Shaping a minibinder for a phosphodiester glycosidase domain

How can a small helical protein grip a surface where oily side chains, charges and exposed backbone lie side by side? Burying nonpolar groups is favorable, but polar groups that lose their water need new partners. That is the problem posed by a site made largely of loops on a phosphodiester glycosidase domain-containing protein from Verrucomicrobiota.

Target sequence: MSSTLSGIFGGQPSTTTPTPGPWDSPQVLMRKRVPKLLAIGRHHGFKVQSSKFKVVVPDKVRWNAVMIFPRWFLAVFGCATFSAHLHGVEVVELEGAKYQVFRVEKADWPKLQLAWLGADGKPLLDFNGLKRALAAKGRNIVFATNAGIYERGPKPCGLTICDSKELVPLNLRPGEGNFYLKPNGVFFLDDQTGPGVMEAAEFARSGLKPRLATQSGPLMLRQGVIHPAFNANSPNKRLRNGVGVRKSDGQILFVMSDRDDSIKGRVTFHQFSRLFLHLGCQDALFLDGDISTMLVNPKPDANFLSNTFAAMFFVAE

Starting binder, 66 residues long: MAELTEREQRLFDLYRGLAEGFLSELPDDATDEEREAFLREEMSDEAFEFFLKNPESPRGFFFRRR

Every structure and outcome here is computed, and none has been checked by experiment. Each step makes one or more replacements in the template, meaning the best design so far, and is judged against it.

Step 1. Binder residue E46, in helix 3, rests against the target's I8. What does reversing its charge with E46R do?

Prediction: The modelled interface deteriorates, and the template stays as it is. No reliable binding pose emerges. A positive charge may be unwelcome here, although a contact with isoleucine does not explain why.

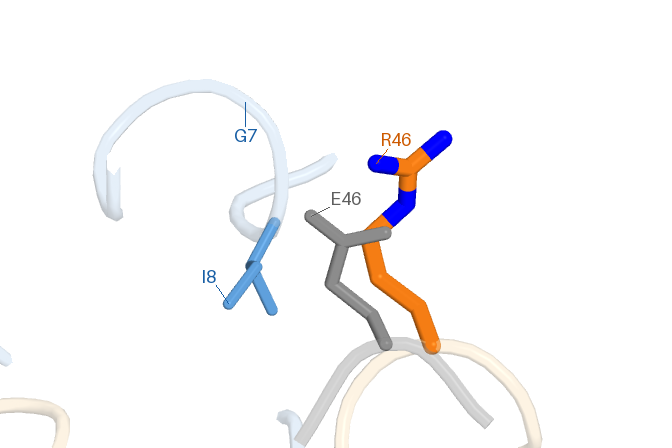
E46R near target G7 and I8, with the old side chain in gray, the new one in orange and target residues in blue. These views use one predicted model apiece and draw its polar contacts as dashes; some don't hold up in repeat predictions, and the text doesn't count them.

Step 2. R40, in binder helix 2, hydrogen bonds through its backbone to target N231. How does R40F fare?

Prediction: It is expected to reduce affinity sharply and is dropped. The binder cannot be placed with confidence. Phenylalanine could make the same backbone bond, so the cause may instead be the loss of a charged side chain that supports the binder's own structure.

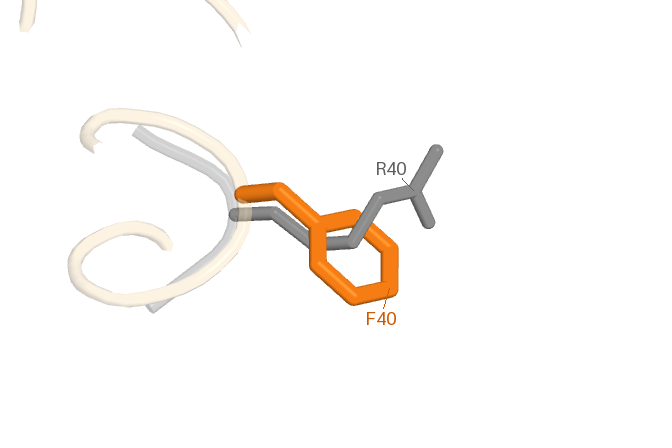
R40F, with no target residue near enough to be drawn.

Step 3. L18, in binder helix 1, nestles against target L181, H227, A229 and F230, while the binder's loop residue M43 grazes target A229 and N231. What follows from L18D with M43E?

Prediction: The pair is far inferior by the score and is discarded. Its pose is uncertain. Putting a carboxylate in the largely nonpolar surroundings of position 18 is probably costly, but the effects of the two replacements cannot be separated.

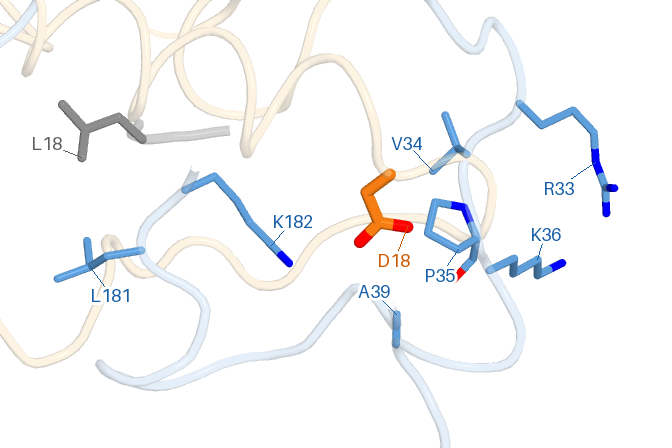
L18D with target R33, V34, P35, K36, A39, L181 and K182.

Step 4. R10, in binder helix 1, lies along target D24, S25 and P26 and hydrogen bonds to the backbone of the first two. Binder E46 touches target I8. Does R10S with E46K help or hurt?

Prediction: The combination is expected to hurt, so neither replacement is kept. There is no dependable pose. Serine probably cannot reach arginine's partners, and lysine repeats the charge reversal of step 1, so either could be responsible.

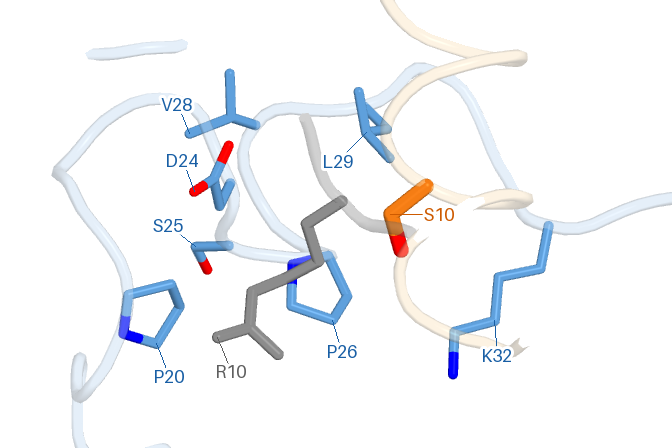
R10S with target P20, D24, S25, P26, V28, L29 and K32.

Step 5. Binder L18 still sits against target L181, H227, A229 and F230. What is the effect of L18K alone?

Prediction: Predicted affinity decreases steeply, and leucine stays. No convincing complex forms in the model. Variants with either charge at position 18 have now done badly, suggesting that this patch cannot compensate a charged group for losing its water.

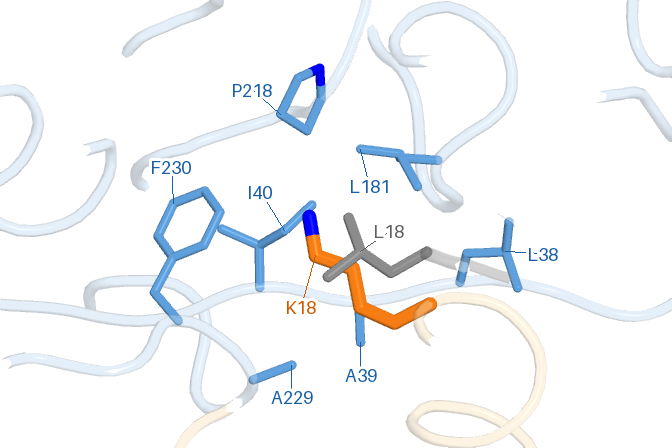
L18K with target L38, A39, I40, L181, P218, A229 and F230.

Step 6. A47, in binder helix 3, meets target A229. How does the interface respond to A47R?

Prediction: The modelled interface deteriorates badly, and the template is unchanged. The binder's position is left unresolved. Two alanines in contact imply a close approach, which probably leaves no room for a long, charged side chain.

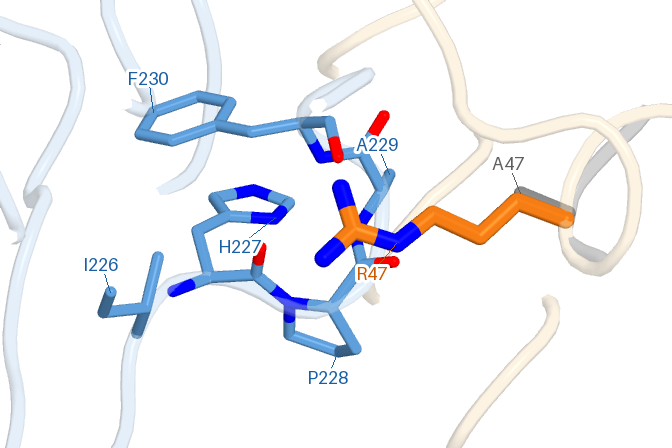
A47R beside the target stretch from I226 to F230.

Step 7. Binder L18 reaches target L181, H227, A229 and F230 with a branched side chain. What happens when L18A trims it to a methyl group?

Prediction: Predicted affinity is about the same, and the template keeps leucine. A18 only brushes target L181, K182, H227 and A229. In a shifted pose, binder F22 meets target F230 and the backbone of binder M43 bonds to target N231, while binder S44 loses its packing against target A229. The gains may offset the losses.

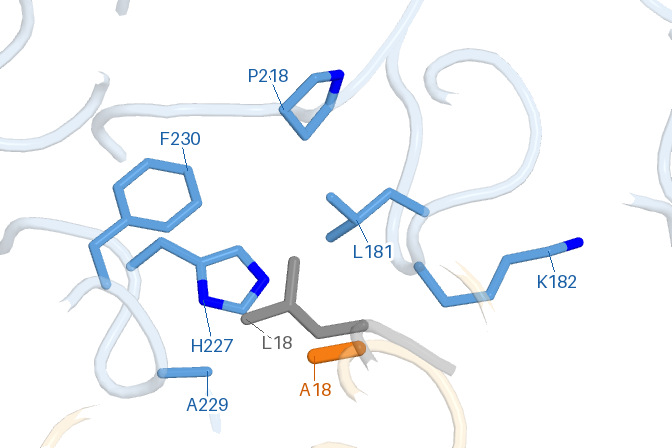
L18A with target L181, K182, P218, H227, A229 and F230.

Step 8. G21, in binder helix 1, makes only glancing contact with target G177, Y180 and L181. What comes of adding a ring with G21F?

Prediction: The modelled interface improves, and G21F enters the template. F21 presses against target P218, F269 and F286, probably burying nonpolar surface that glycine leaves uncovered. As the pose adjusts, binder L18 gains target P218 and binder F22 moves from target L181 to F230. Packing is lost between binder R10 and target D24, and between binder L14 and target P183.

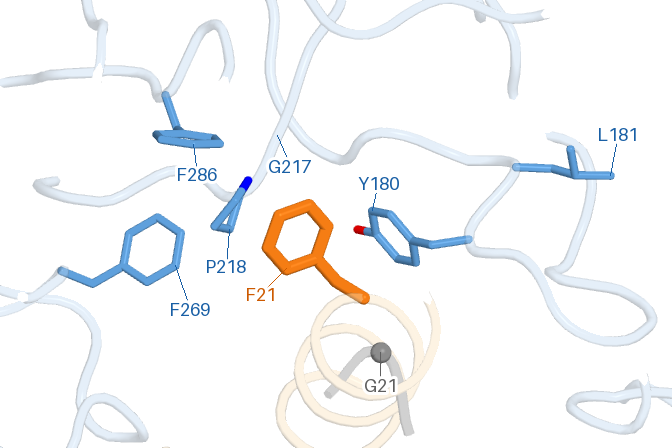
G21F with target Y180, L181, G217, P218, F269 and F286.

Step 9. Binder L18 now contacts target P218, H227, A229 and F230. How does the shorter side chain of L18V compare?

Prediction: The two designs are roughly level by the score, so leucine remains. Valine holds target H227, A229 and F230 but not P218. With a shift in pose, binder Y15 gains target P228, and binder S44 stops packing against target A229. Position 18 appears to tolerate smaller aliphatic residues.

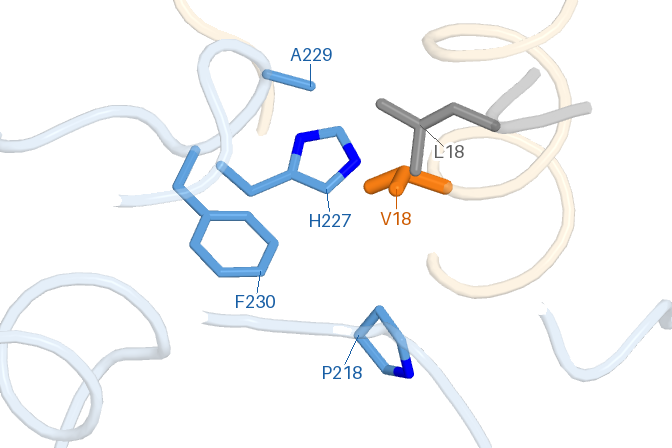
L18V with target P218, H227, A229 and F230.

Step 10. L14, in binder helix 1, leans on target W23, H227 and P228, whereas F62, in a binder loop, has no lasting target contact. What do L14W and F62Y do together?

Prediction: They are expected to hurt severely and are set aside. No trustworthy pose is found. Crowding by tryptophan is a plausible cause, since position 14 faces the target, but a contribution from F62Y cannot be excluded.

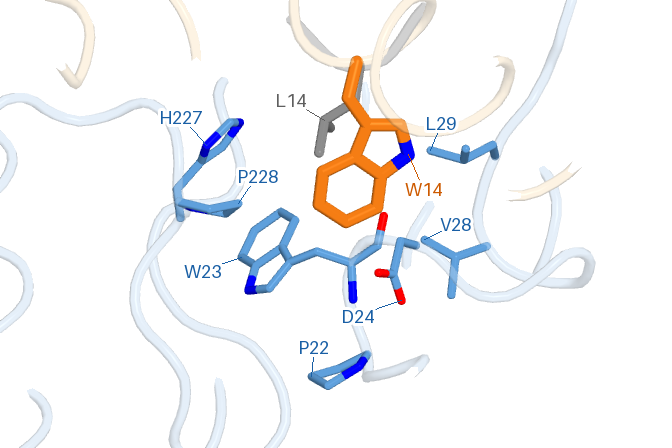
L14W with target P22, W23, D24, V28, L29, H227 and P228.

Step 11. With binder L18 against target P218, H227, A229 and F230, what does the aromatic replacement L18Y bring?

Prediction: Predicted affinity decreases, and the template stands. Tyrosine contacts target L181, H227, A229 and F230, and the pose moves so that binder R10, L14 and Y15 pick up target D24, P183 and P228, respectively. However, binder F21 loses target P218, F269 and F286. The larger residue seems to pry its neighbor away from more valuable contacts.

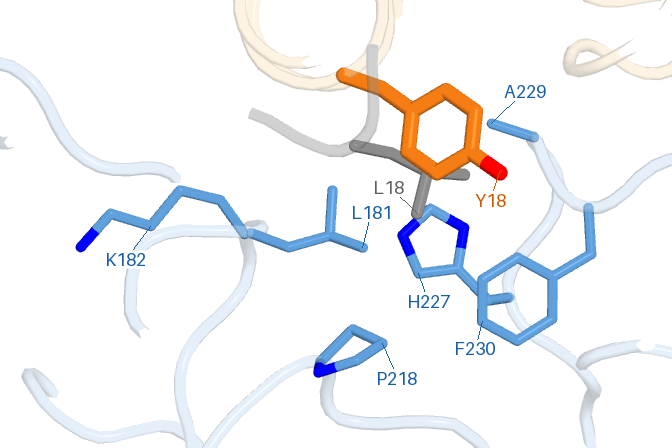
L18Y with target L181, K182, P218, H227, A229 and F230.

Step 12. In the binder's loops, M43 skims target A229 and N231, and P55 has no regular partner on the target. What results from M43F with P55L?

Prediction: The pair is expected to enhance affinity, and both are carried forward. F43 settles on target A229. In the altered pose, binder Y15 gains target H227 and P228, while binder F22 and S44 give up packing against target F230 and A229, respectively. The ring may cover this target loop better than flexible methionine, though P55L could also contribute indirectly.

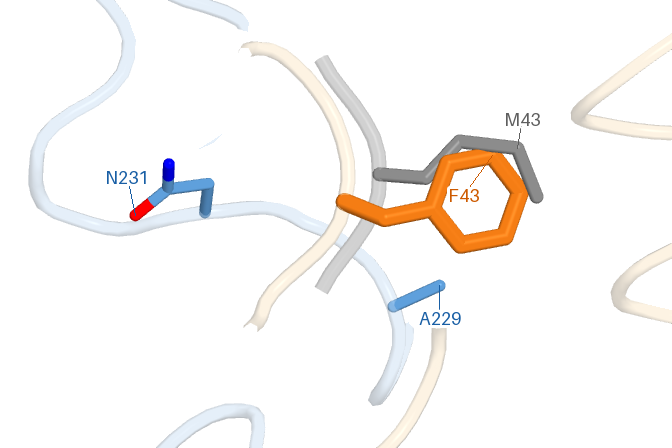
M43F beside target A229 and N231.

Step 13. E42, in binder helix 2, shares a backbone-to-backbone hydrogen bond with target N231, also bonds to S234, and lies against N236. How does E42R turn out?

Prediction: It is far inferior by the score, and glutamate is retained. The variant has no well-defined placement. Arginine's side chain donates hydrogen bonds where glutamate's accepts them, so it probably mismatches this polar target loop.

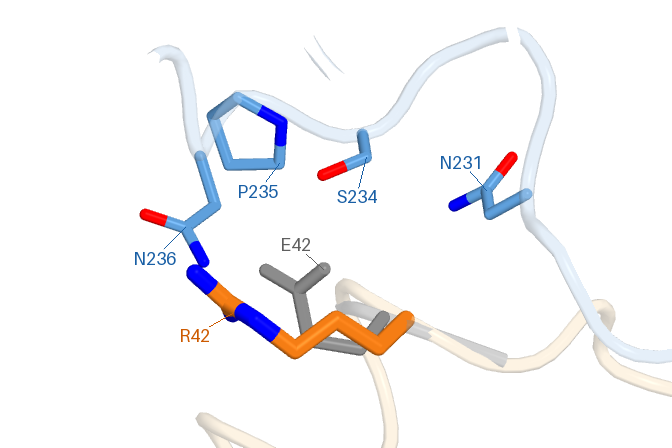
E42R with target N231, S234, P235 and N236.

Step 14. The binder's loop residue F62 makes no persistent contact with the target. What, if anything, does F62L change?

Prediction: Predicted affinity increases, and F62L joins the template. Leucine has no steady hold on the target either, so the contacts do not explain the gain. An effect on the binder's own fold is possible.

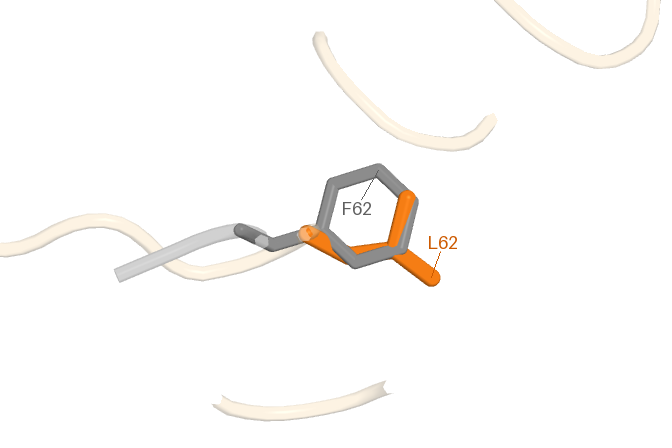
F62L, with no target residue within drawing range.

Step 15. G17, in binder helix 1, lacks a consistent target contact, while the binder's loop residue S44 bonds backbone to backbone with target A229. How do G17A and S44N fare together?

Prediction: The modelled interface deteriorates greatly, and both are rejected. The pose is too uncertain to show new contacts. Each replacement adds bulk, and asparagine may disturb the close backbone pairing, but neither is tested alone.

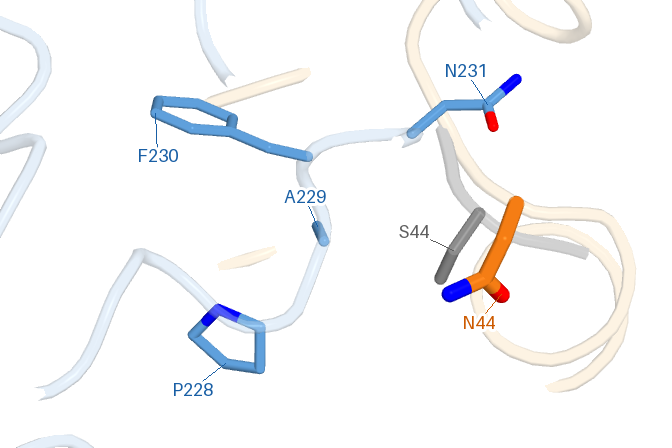
S44N with target P228, A229, F230 and N231.

Step 16. Binder L14 touches target W23, H227 and P228, and the binder's loop residue E56 has no stable target partner. What is the result of L14A with E56P?

Prediction: This design is superior by the score and becomes the template. Neither new residue steadily touches the target, but the binder repositions. Its R7 and E8 reach target L29, with R7 also nearing the like charge of target K32. Binder Y15 loses target H227 and P228, and binder F21 loses target F269. A smaller residue at 14 may let helix 1 reseat, or proline may stiffen its loop; the credit cannot be assigned.

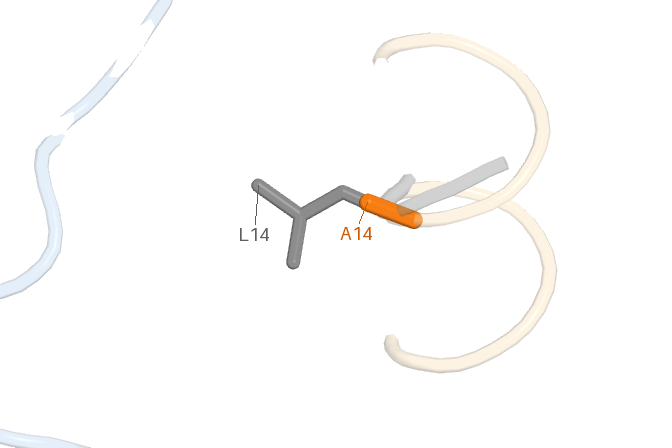
L14A, with no target residue close enough to appear.

Step 17. P58, in a binder loop, has no sustained contact with the target. Where does P58F leave the design?

Prediction: The modelled interface is about as good as before, and proline is kept. F58 finds no steady partner either. The pose shifts, with binder R16 bonding to the backbone of target G175 and binder E25 meeting target F269, while binder L18 loses target H227. These changes may simply cancel.

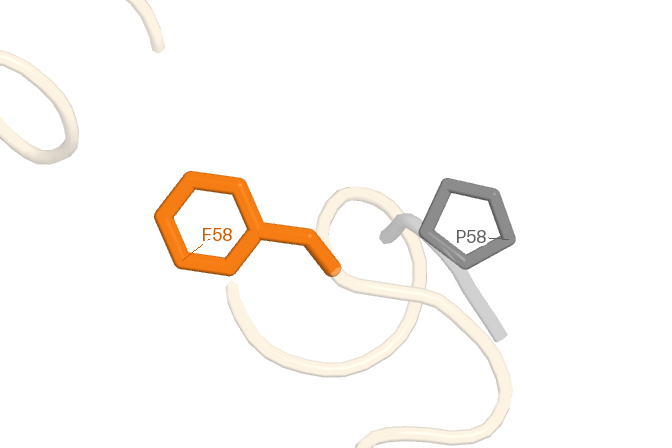
P58F, with no target residue near enough to be shown.

The best design is the template from step 16, carrying L14A, G21F, M43F, P55L, E56P and F62L. It is far superior to the start by the score, and its interface is predicted with confidence.

Final sequence: MAELTEREQRLFDAYRGLAEFFLSELPDDATDEEREAFLREEFSDEAFEFFLKNLPSPRGFLFRRR

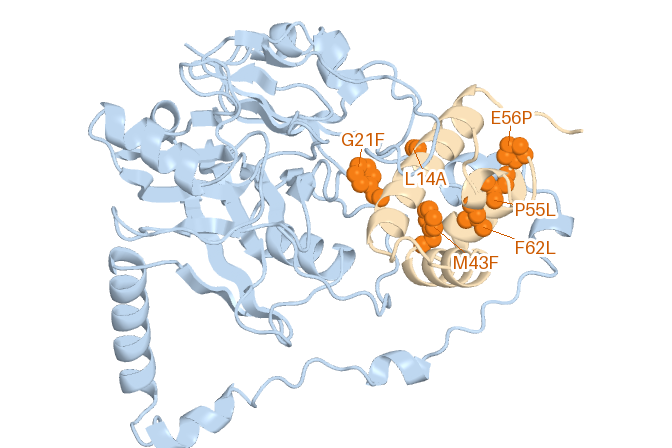
The whole final complex, with the target in pale blue, the binder in pale orange and side chains that differ from the start as orange spheres.

What does this target want from a binder? The predictions favor a nonpolar face on helix 1. Phenylalanine at binder position 21 has the clearest support, and it finishes against target I149, L181, K182, G217 and P218. Beside it, binder F22 covers target F230 and F269, and position 18 suits leucine, valine or alanine. On the flanks, binder L11 and Y15 lie near target P26, and binder R7 and E25 form salt bridges with target D24 and R240, respectively. These flanking residues and F22 are never varied, so their roles rest on the modelled contacts alone.

The predictions also favor a close fit to the target loop from P228 to N236. The binder supplies backbone hydrogen bonds from positions 41, 42 and 44, with glutamate at 42, serine at 44 and a compact alanine at 47. Phenylalanine at 43 and alanine at 14 are favored only as members of pairs, while leucine at 62 is expected to help without a steady contact.

On the binder, the predictions argue against a charge or a tyrosine at 18, arginine at 42 or 47, a positive charge at 46, and phenylalanine in place of R40. Tryptophan at 14 and asparagine at 44 are also suspect, although each is tried only alongside another replacement.